The surface this nanobody covers on Arabidopsis thaliana Protein LURP-one-related 7 is made of strands, loops and a short stretch of helix, with lysines and arginines scattered among hydrophobic side chains.

Here is the target: MADSETPYHPDPEDLRRIPVDLFASKKLPGLSSGDLGFADSSEHLVFILRKSSSSLKSLLDSSGVPLFSISRLHNGVWELHKGDVEKRKDLVLTVKRTSKRFSKTESEVSFAGESSENLVIKGVPFQKSCTIYSQDSIVAQTSLMYKLRQIYVGRSKFRLTIFPGSIDHSLVVAMVAIFLQG

And here is the starting nanobody: ELQLVESGGGLVQAGGSLTVSCAASGRTFDDYAQGWSRQAPGKERELVAGIREGGSTKYADTVKGRFTISRDNAKNTLYLQMNSLKPEDTAMYYCAADQWFGHSGYEYFDYWGQGTQVTVSG

Nothing here has been assayed: the structures and all effects on binding are predictions. Numbering is sequential along each chain, with no antibody scheme. Each round alters the template, our best design so far.

## Round 1: Position 100

We begin in CDR3 with threonine in place of Trp100, which ranks lower. Neither this variant nor the starting nanobody can be placed reliably on the target, so contacts offer no explanation.

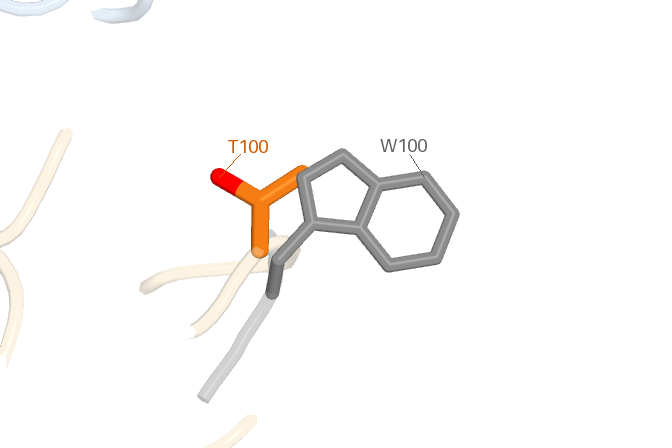
Threonine (orange) in place of Trp100 (gray), with the old binder overlaid on the new pose and no target residue (otherwise blue) near enough to draw. Dashes in these pictures mark polar contacts in a single prediction; the text counts only contacts that most of the models share.

## Round 2: Position 103

Phenylalanine in place of His103, also in CDR3, leaves the ranking essentially unchanged. The new ring only grazes the target's Phe126 and Lys128, and we keep the template.

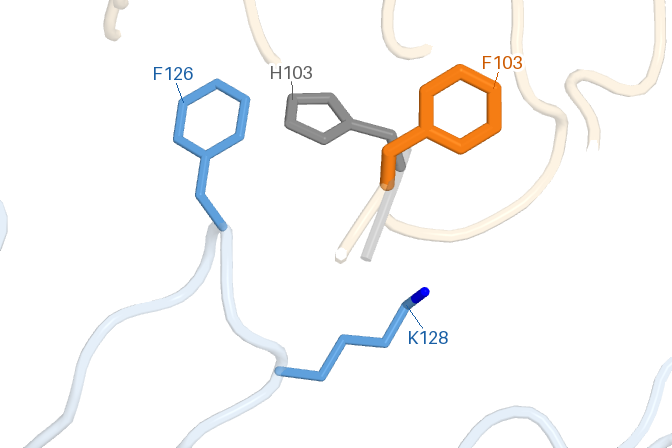
Phenylalanine in place of His103, with target Phe126 and Lys128.

## Round 3: Position 103

With threonine in place of His103, the design ranks about level and is set aside. This smaller side chain makes similarly faint contact with the same pair.

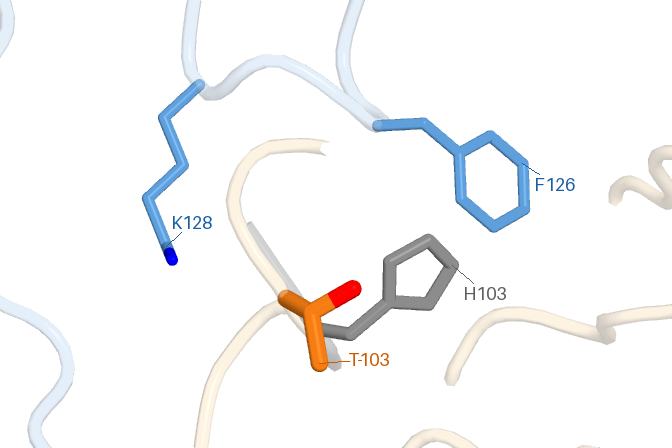
Threonine in place of His103, with target Phe126 and Lys128.

## Round 4: Position 103

Serine in place of His103 is predicted to improve binding, giving us a new template. Like phenylalanine and threonine, it hardly reaches the target's Phe126 and Lys128, so those contacts don't explain the gain. Perhaps a small, unbranched residue better suits the loop's shape.

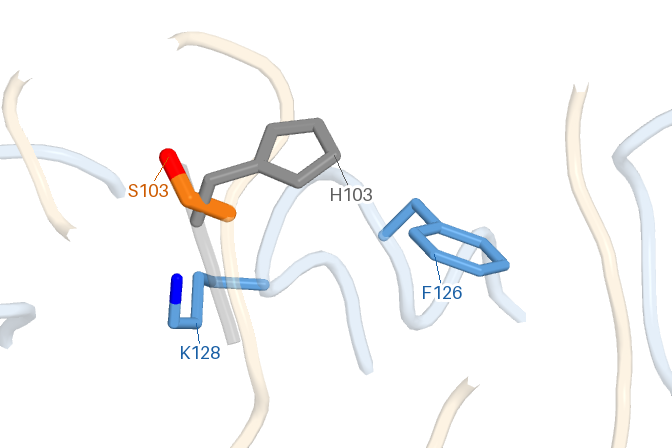
Serine in place of His103, with target Phe126 and Lys128.

## Round 5: Position 110

Next, threonine in place of Asp110 ranks far lower. In the template, this CDR3 aspartate forms a salt bridge with the target's Lys26. Neutral threonine cannot supply that charge, which may be why the nanobody's placement becomes uncertain.

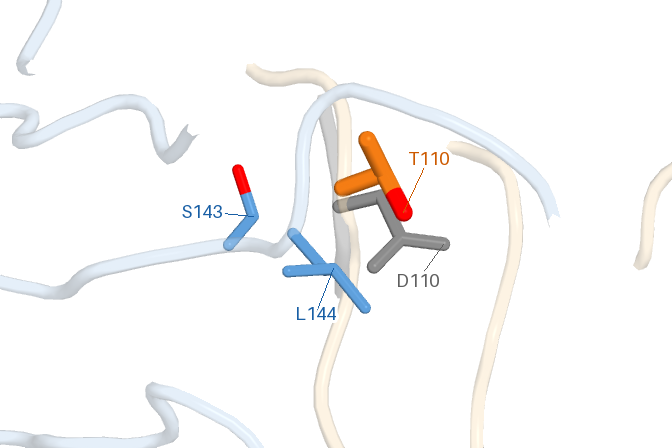
Threonine in place of Asp110, with the old binder overlaid on the new pose, beside target Ser143 and Leu144.

## Round 6: Position 100

Methionine in place of Trp100 is predicted to weaken binding sharply. The tryptophan lies against the target's Lys26, Asp35, Leu36, Leu49, Arg50, Lys51 and Lys57, and hydrogen-bonds to its Gly34 backbone. Methionine yields no dependable pose, suggesting that hydrophobicity alone cannot replace the broad indole ring.

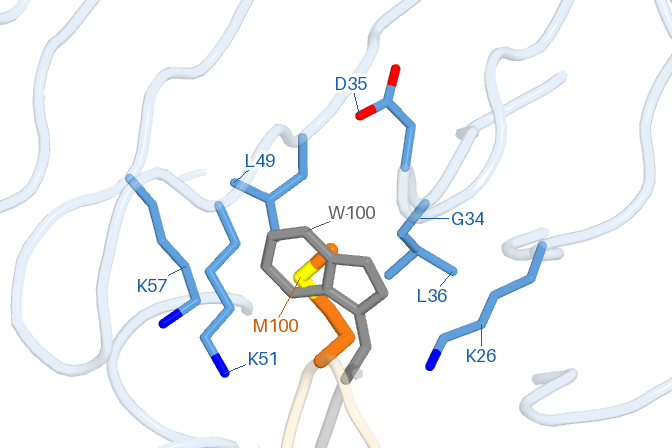
Methionine in place of Trp100, with target residues including Gly34, Leu36, Leu49 and Lys51.

## Round 7: Position 104

Lysine in place of Ser104, again in CDR3, underperforms badly in silico. The serine rests against the target's Phe126, whereas the variant has no trustworthy pose. A long, positive side chain may be hard to accommodate near this lysine-rich surface.

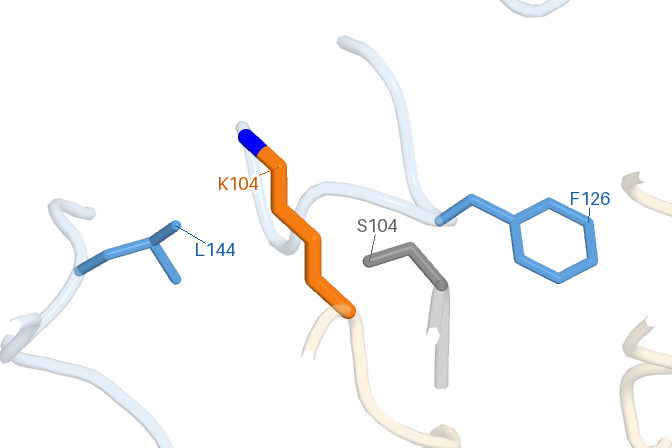
Lysine in place of Ser104, with target Phe126 and Leu144.

## Round 8: Position 52

Moving to CDR2, threonine in place of Arg52 ranks far higher and joins the template. Both residues sit against the target's Pro125 and Phe126, but threonine adds a hydrogen bond to its Gln181 backbone.

Elsewhere, binder Asp31 and Glu53 gain salt bridges to target Lys51 and Lys57, respectively, and framework Leu47 meets target Phe126, although binder Trp100 and Glu53 give up some packing. Removing a bulky positive residue plausibly lets the nanobody settle more snugly on a basic surface.

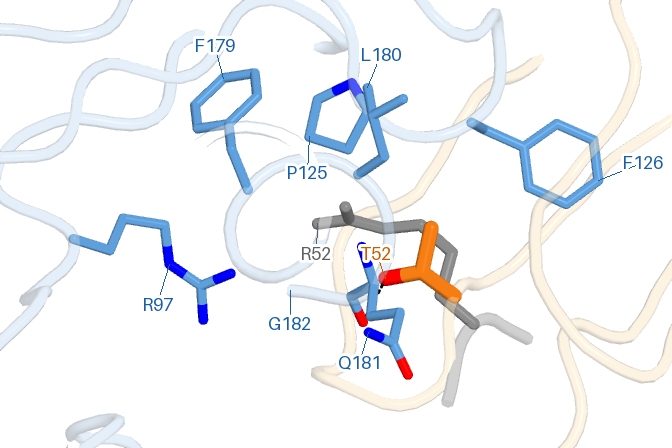
Threonine in place of Arg52, with target residues including Pro125, Phe126 and Gln181.

## Round 9: Positions 58 and 102

Glutamine in place of Lys58 in CDR2, together with phenylalanine in place of Gly102 in CDR3, is predicted to impair binding severely. The lysine touches the target's Ser103, Phe126 and Gln127; glutamine keeps only Phe126. Where glycine merely brushes the target, phenylalanine leans on Phe126 and hydrogen-bonds through its backbone to Lys128.

However, binder Asp31 loses its salt bridge, and Leu47 its contact with target Phe126. We cannot assign the drop to either substitution alone.

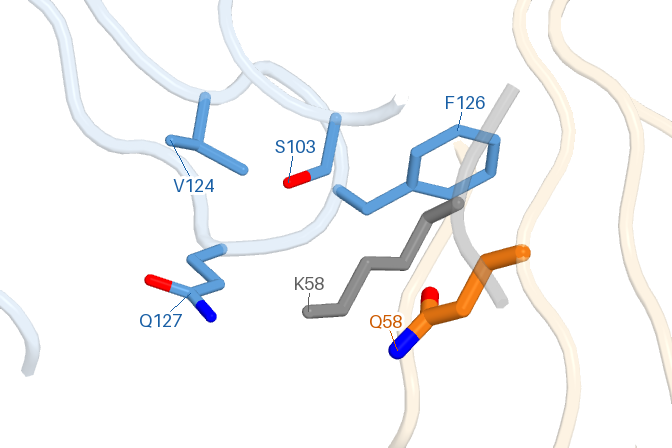
Glutamine in place of Lys58, with target Ser103, Val124, Phe126 and Gln127.

## Round 10: Positions 56 and 58

Pairing tyrosine in place of Ser56 with aspartate in place of Lys58 sends the design far lower in the ranking. The CDR2 serine touches target Pro125 and hydrogen-bonds to Arg97 and the Gly182 backbone. Tyrosine instead lies along target Arg97 and hydrogen-bonds to Thr105, while aspartate contacts target Phe102 and Phe126.

The same binder Asp31 and Leu47 contacts disappear again, suggesting that the pair shifts the wider interface.

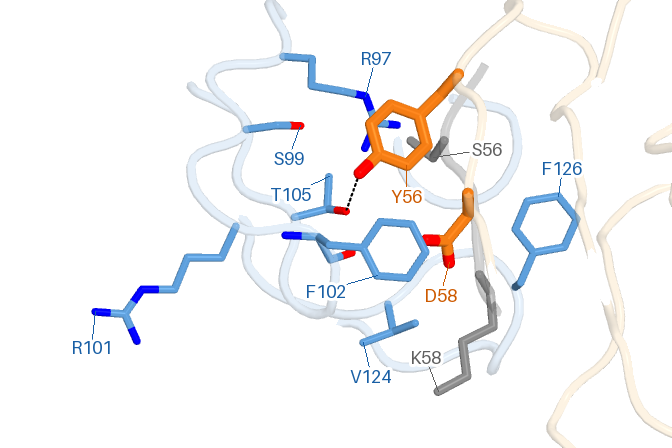
Tyrosine in place of Ser56 and aspartate in place of Lys58, with target residues including Arg97, Phe102, Thr105 and Phe126.

## Round 11: Positions 34 and 58

Methionine in place of Gln34 in CDR1, with tyrosine in place of Lys58, outperforms the template in silico, and we carry both forward. Position 34 only skims the target's Phe126, before and after. Tyrosine keeps lysine's contacts with target Phe126 and Gln127 but not Ser103, and binder Asp31 gains packing against target Lys51.

An aromatic neighbor may suit Phe126, or methionine may help within the nanobody; neither substitution is tested alone.

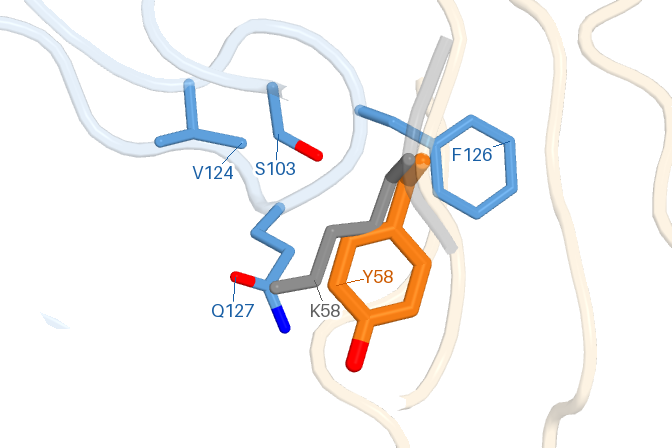
Tyrosine in place of Lys58, with target Ser103, Val124, Phe126 and Gln127.

## Round 12: Position 100

On this template, methionine in place of Trp100 ranks far lower. It still reaches the target's Leu36, Leu49, Arg50 and Lys57, but loses Lys51 and the hydrogen bond to Gly34. With threonine also falling short earlier, we can infer that the site favors the indole's breadth and its hydrogen-bond donor.

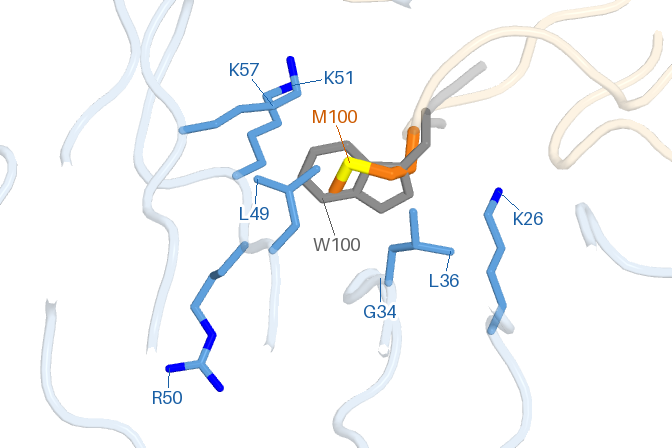
Methionine in place of Trp100, with target residues including Gly34, Leu49, Arg50 and Lys57.

## Round 13: Position 107

Glutamine in place of Glu107 makes little difference to predicted binding, so the template stands. The CDR3 glutamate has no consistent partner, and glutamine only brushes the target's Gln150, Ile151 and Arg155, as we might expect at the interface's edge.

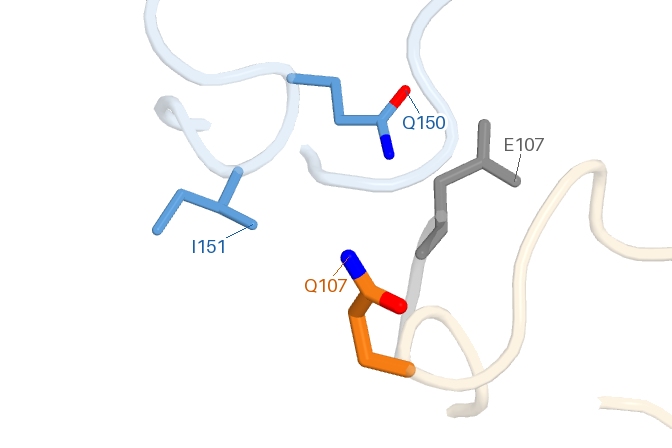
Glutamine in place of Glu107, with the old binder overlaid on the new pose, beside target Gln150 and Ile151.

## Round 14: Position 30

Arginine in place of Asp30, in CDR1, ranks about the same and is not kept. Either residue touches the target's Ser54. Neighboring binder Asp31 loses its salt bridge but gains a hydrogen bond to that serine's backbone, so gains and losses may cancel.

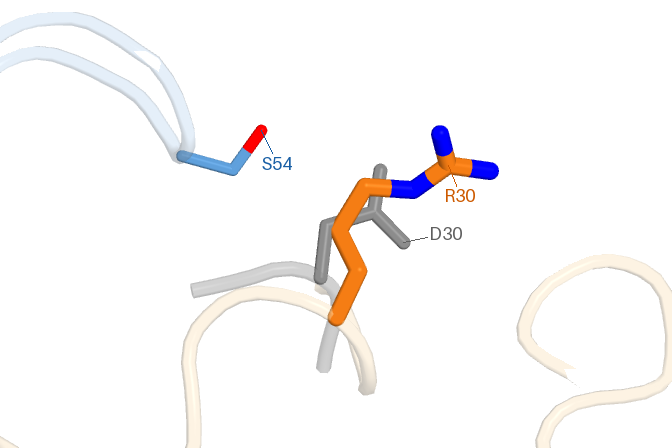
Arginine in place of Asp30, with target Ser54.

## What this target wants

The best design comes from round 11, ranking far higher than the start, with a confidently predicted interface. It carries methionine in place of Gln34, threonine in place of Arg52, tyrosine in place of Lys58 and serine in place of His103.

Here is its sequence: ELQLVESGGGLVQAGGSLTVSCAASGRTFDDYAMGWSRQAPGKERELVAGITEGGSTYYADTVKGRFTISRDNAKNTLYLQMNSLKPEDTAMYYCAADQWFGSSGYEYFDYWGQGTQVTVSG

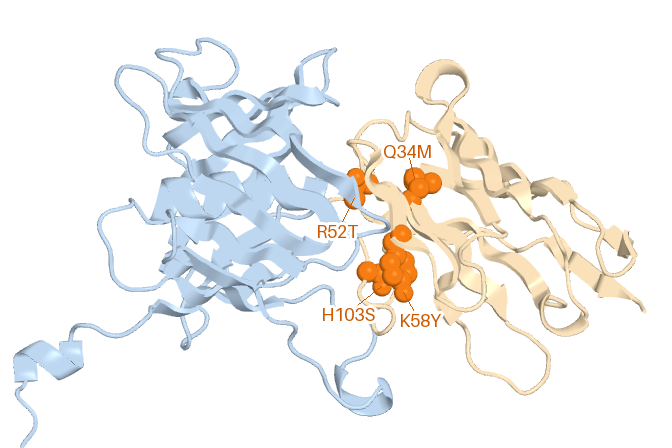
The final complex, with the target pale blue, the binder pale orange and the substituted side chains as orange spheres.

In CDR3, the predictions favor aromatic anchors: Trp100 against the target's Leu36 and Leu49 and, though never varied, Phe101 against its Phe158, Ala177 and Leu180. Around target Phe126, they favor small polar residues at binder positions 52, 103 and 104, plus Tyr58 in combination with Met34. Binder Thr52 and Ser56 hydrogen-bond to the target's C-terminal backbone.

Acidic side chains complete the modelled interface: binder Asp98 and Asp110 pair with target Lys26, Asp31 with target Lys51, and Glu53 with target Lys57 and Arg72. Charge seems to matter less at binder positions 30 and 107. The predictions argue against replacing Trp100, neutralizing Asp110, putting long positive side chains at 52 or 104, and adopting the paired substitutions that add bulky rings at 56 or 102.